The site on this GTP pyrophosphokinase from Bacillaceae posed a problem of mixed chemistry: aliphatic and aromatic side chains, mostly on helices, lay among glutamates, lysines and an aspartate. A binder had to cover the greasy surface while accommodating the charges beside it. All structures and changes in binding described here were computed, and none was checked by experiment.

The target sequence: MEMVEKAIEFAAKAHEGQYRKASDLPYIVHPYAVAMMLLKEGCRKEVVAAALLHDTVEDTAVTNEEIKAEFGSNVARIVEACTEPPKNVRWEGRKQHTIERLKTAEEEICMLICADKLHNLKTIHEELRKSGESVWNAFSRGKEKQEWYYRKIAETIALHHSFPLLEQLQSEIKQVFGVIRT

The starting design, a 67-residue minibinder: DDDDDDDEALVKAFRGMKGASESEKLAFILKASYRQVIRYQRANKNGGSSADDLFARIVSFLRALRQ

The binder's second helix ran across the site, with Leu26 and Ile29 near target Met1, Leu30 among target Ile8, Tyr32, Ala35, Met36 and Leu52, and Tyr34 and Val37 beside target Tyr32. Its third helix lay against target Glu9, Ala12 and Lys13. Each trial edited the best design so far, called the baseline.

The first trial, A27F in the second helix, was favored by the calculation. Alanine had only grazed target Leu39, whereas the phenyl ring packed against both Met36 and Leu39. Covering that hydrophobic surface may have helped, although neighboring contacts also rearranged and binder Ser33 lost its hydrogen bond to target Tyr32. The edit entered the baseline.

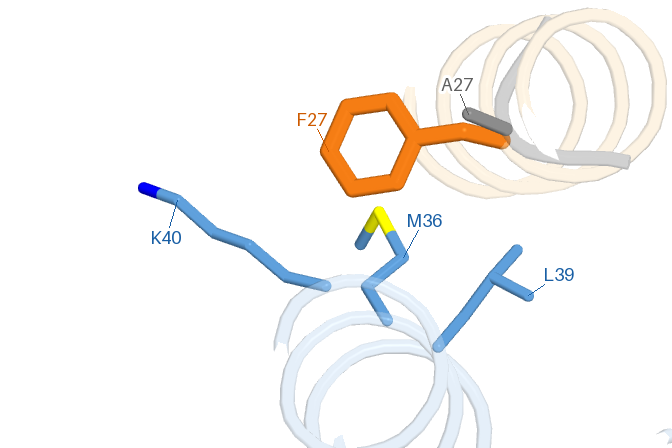
A27F beside target Met36, Leu39 and Lys40, with the old side chain in gray, the new one in orange and target residues in blue. Only one of the repeated predictions is pictured each time, with dashes for its possible hydrogen bonds; the text counts only contacts that most of the models share.

K25N, in the same helix, was expected to give a much weaker binder. Lys25 had rested against target Met1, but asparagine found no steady partner and the pose shifted. Lysine's long hydrocarbon stem probably supplied packing that a short amide could not.

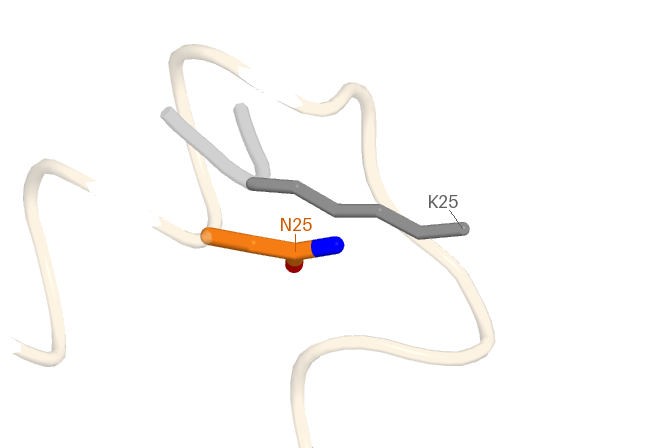
K25N, with the old binder overlaid on the new pose and no target residue close enough to draw.

The calculation disfavored E22K. Glu22, early in the second helix, had hydrogen-bonded to the backbone of target Met1. Lysine, which cannot accept a hydrogen bond as a carboxylate does, made no lasting contact, and the binder docked differently.

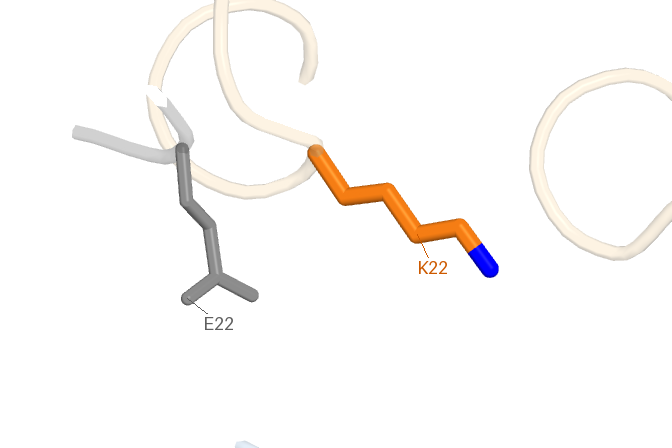
E22K, with the old binder overlaid on the new pose and no target residue within drawing range.

With L30V, a much weaker binder was expected. Leucine had reached target Ile8, Ala35, Met36 and Leu52, while valine met only Ile8 and Tyr32 in a changed pose. The shorter side chain apparently could not fill this hydrophobic pocket.

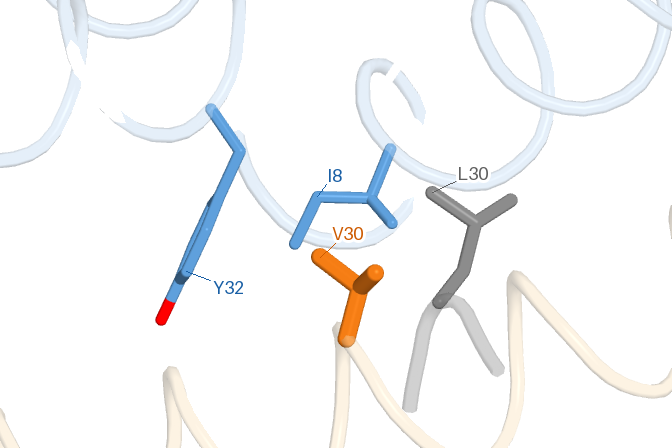
L30V with target Ile8 and Tyr32, the old binder overlaid on the new pose.

V37Y was strongly disfavored. Val37 had fitted against target Pro26, Ile28, Val29 and Tyr32, and with tyrosine there the binder could not be placed with confidence. A phenol ring was probably too bulky for the space.

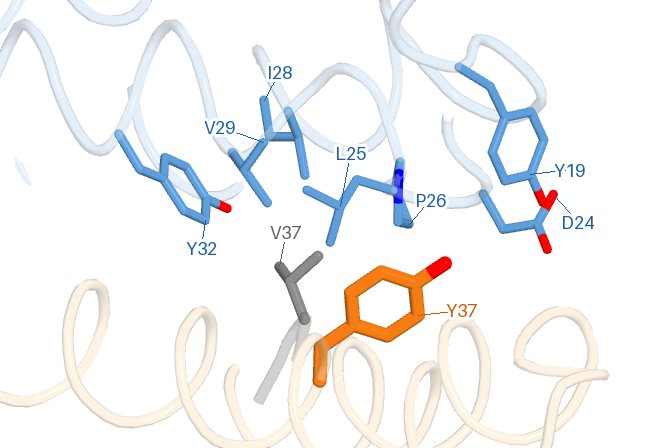
V37Y on the earlier pose, with target residues including Pro26, Ile28, Val29 and Tyr32.

I29D was expected to make a far weaker binder. Ile29 had packed against target Met1 and Glu5, and the variant had no reliable pose. Aspartate removed hydrophobic surface and would have set a negative charge beside Glu5, either of which could account for the loss.

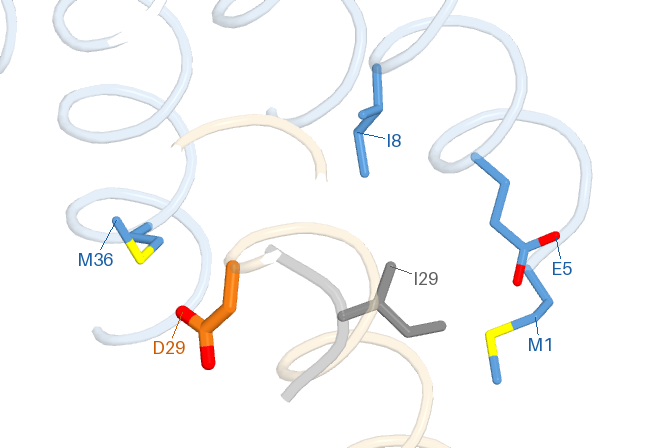
I29D on the earlier pose, with target Met1, Glu5, Ile8 and Met36.

The calculation strongly disfavored L30A. No convincing complex emerged, so alanine's contacts could not be read. A lone methyl group would presumably have left empty most of the space leucine occupied between target Ile8, Ala35, Met36 and Leu52.

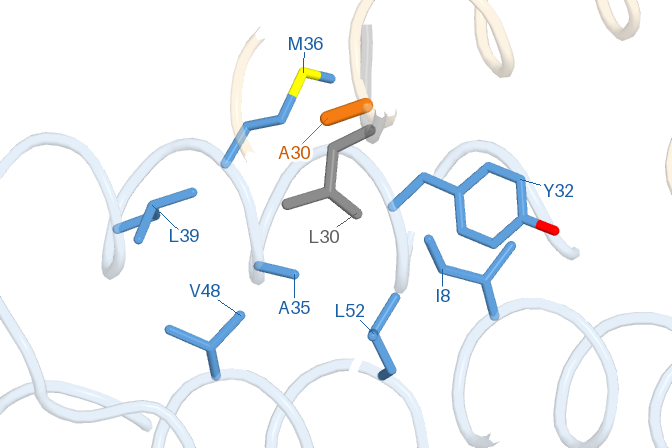
L30A on the earlier pose, with target residues including Ile8, Ala35, Met36 and Leu52.

V59I, in the third helix, gave what was expected to be a weaker binder. Valine had packed against target Glu9, but isoleucine lay against Leu25 and Val29 in a different pose. The contacts did not explain why one extra carbon should move the binder.

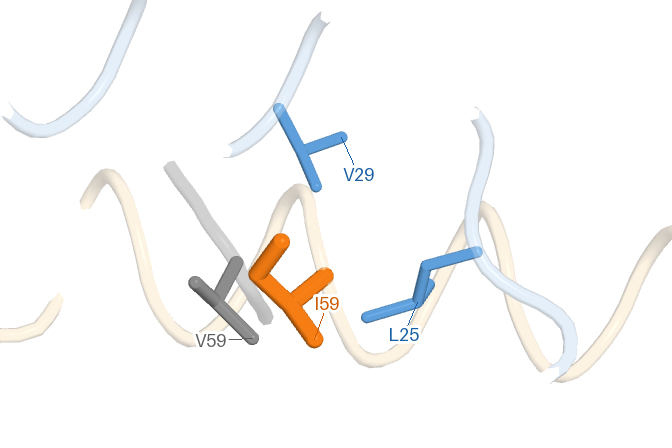
V59I with target Leu25 and Val29, the old binder overlaid on the new pose.

Y34W was heavily disfavored. Tyr34 had lain against target Val29, Tyr32 and Met36, whereas the tryptophan variant yielded no trustworthy placement. Being aromatic was apparently not enough, and the wider indole may not have fitted between the helices.

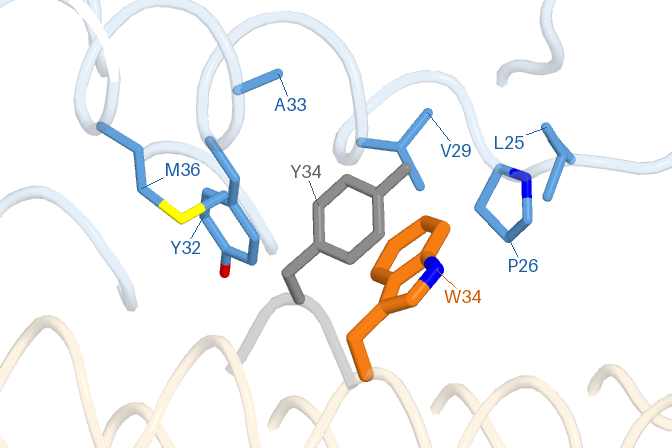
Y34W on the earlier pose, with target residues including Val29, Tyr32 and Met36.

L30R was expected to produce a much weaker binder. Arginine had the length that valine and alanine lacked, yet the binder found no dependable pose. It would have buried a charge among target Ile8, Ala35, Met36 and Leu52, suggesting that the pocket needed nonpolar character as well as reach. The baseline still carried only A27F.

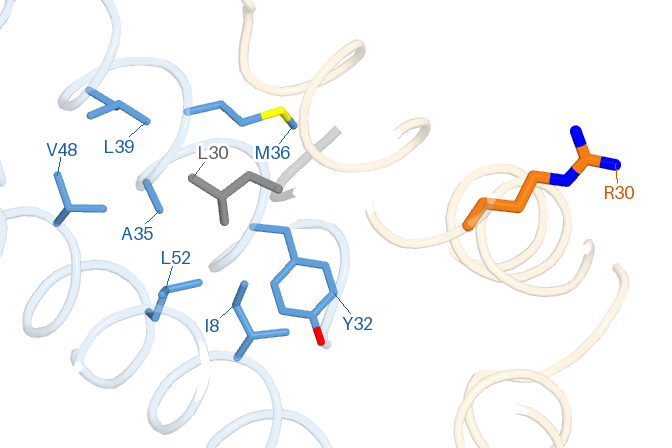
L30R on the earlier pose, with target residues including Ile8, Ala35, Met36 and Leu52.

A51K, in the loop before the third helix, was expected to yield a stronger binder. Neither alanine nor lysine touched the target steadily, and binder Tyr40 lost its packing on target Pro26, so contacts did not explain the gain. Possibly the positive charge offset repulsion between binder Asp53 and target Glu16 nearby. Lys51 was carried forward.

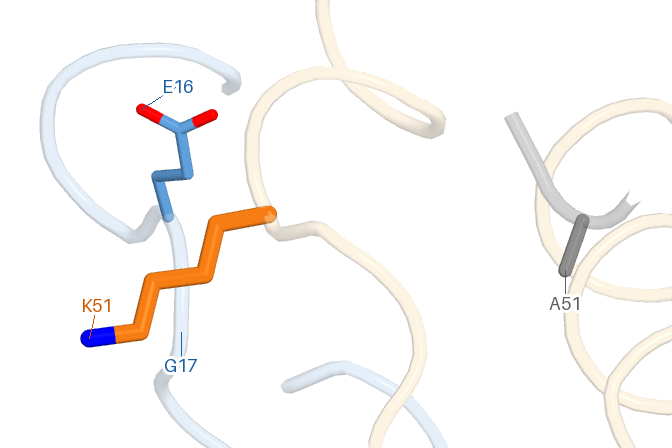
A51K near target Glu16 and Gly17, the old binder overlaid on the new pose.

F27N and F55Y, made together, were favored by the calculation. Asn27 gave up the ring's packing on target Met36 and only brushed Leu39, while Tyr55, in the third helix, kept phenylalanine's contacts with target Ala12 and Lys13. Binder Leu26 and Leu30 regained target Leu39 and Tyr32, respectively, and the Ser33 hydrogen bond returned. Neither edit could be credited alone, but a ring at position 27 was evidently dispensable in this combination. Both joined the baseline.

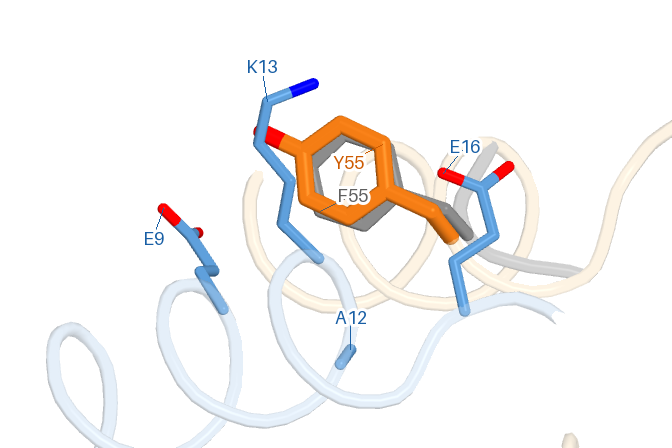
F55Y with target Glu9, Ala12, Lys13 and Glu16.

K31E, in the second helix, left predicted binding essentially unchanged. Lysine and glutamate each only skimmed target Met36, which probably explained why reversing the charge mattered so little. Binder Lys45 lost its contact with target Asp24, and the edit was not kept.

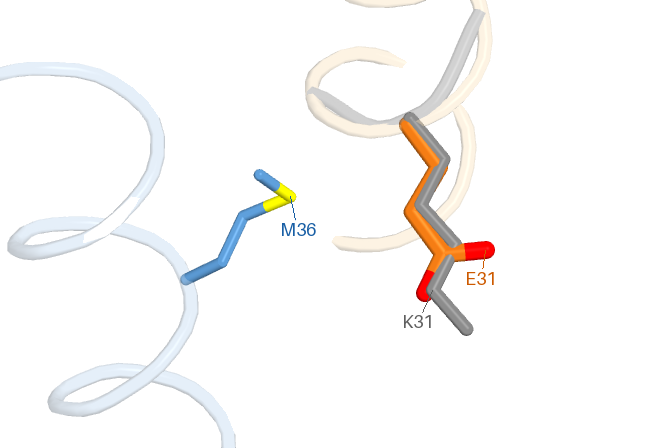
K31E beside target Met36.

A far weaker binder was expected from L26K. Leucine had nestled against target Met1, Val4 and Leu39, and the lysine variant could not be positioned reliably. Its charge was likely ill suited to this greasy patch, especially with target Lys45 close by.

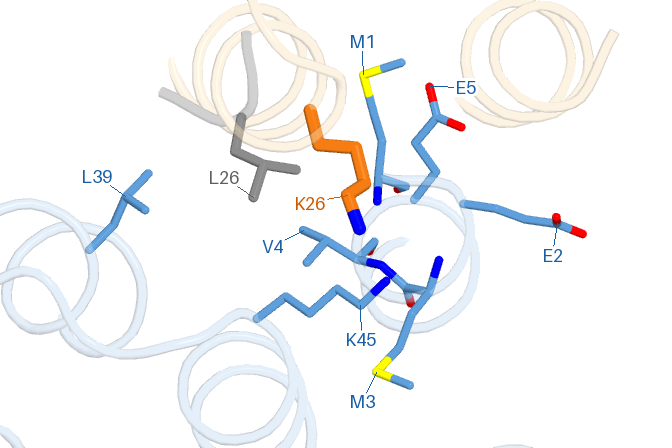
L26K on the earlier pose, with target residues including Met1, Val4, Leu39 and Lys45.

E22Y was strongly disfavored by the calculation. In this baseline Glu22 only lightly touched target Met1 and Lys45, while tyrosine grazed the distant Pro26 in a different pose. Such faint contacts hardly explained the size of the loss. Since lysine here had also changed the pose, the negative charge may have helped orient the binder.

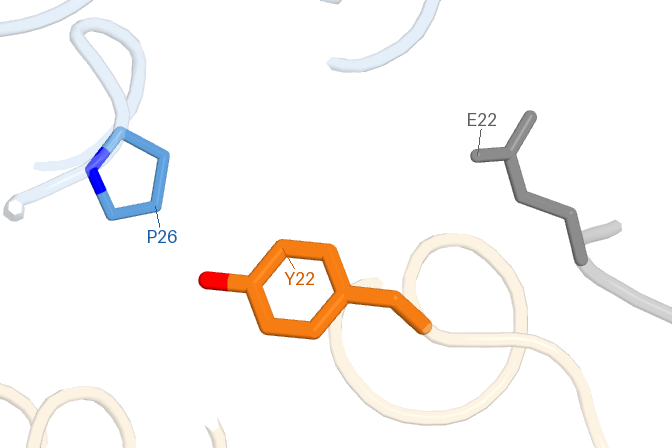
E22Y with target Pro26, the old binder overlaid on the new pose.

S33M and V37A, paired in the second helix, were expected to give a weaker binder. Met33 packed against target Ile8 and Tyr32 but lost serine's hydrogen bond to the latter. Ala37 barely reached target Pro26, Ile28 and Val29, and binder Leu30 lost contact with target Tyr32 and Leu52. The added packing apparently did not repay these losses, though the edits could not be judged separately.

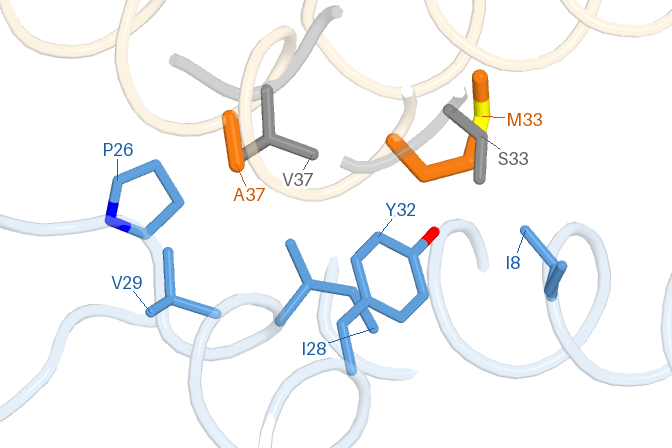
S33M and V37A with target Ile8, Pro26, Ile28, Val29 and Tyr32.

The calculation disfavored I58F, in the third helix. Isoleucine had sat loosely by target Ile8, Ala12, Ile28 and Tyr32, whereas phenylalanine packed against Ile8, Glu9 and Ala12. Meanwhile binder Ile29, Leu30 and Ser33 lost packing on target Met1, Ala35 and Tyr32, respectively. The ring may have made room for itself at the second helix's expense.

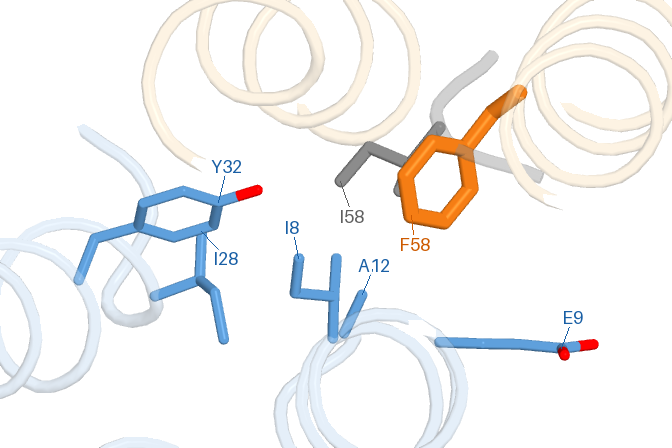
I58F with target Ile8, Glu9, Ala12, Ile28 and Tyr32.

The best design overall was the baseline established by F27N and F55Y, differing from the start by A27N, A51K and F55Y. It had a confidently modelled interface and was expected to be a much stronger binder than the starting design.

Its sequence: DDDDDDDEALVKAFRGMKGASESEKLNFILKASYRQVIRYQRANKNGGSSKDDLYARIVSFLRALRQ

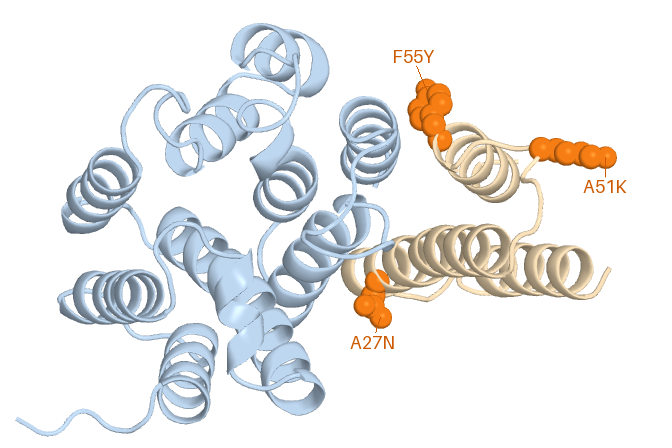
The final complex, with the target pale blue, the binder pale orange and side chains that differ from the start as orange spheres.

For this target, the predictions favored a second helix with closely sized hydrophobic side chains: leucine at 30 in the pocket formed by target Ile8, Ala35, Met36 and Leu52, leucine at 26 and isoleucine at 29 around target Met1, tyrosine at 34 against target Tyr32 and Met36, and compact valine at 37 by target Pro26 and Ile28. At the edge near target Met1, they preferred glutamate at binder position 22 and a long lysine at 25. They also favored lysine at 51 and, as a pair, asparagine at 27 with tyrosine at 55, while position 31 tolerated either charge. They argued against charges at 26, 29 or 30, smaller side chains at 30, extra bulk at 34, 37, 58 or 59, and combining methionine at 33 with alanine at 37.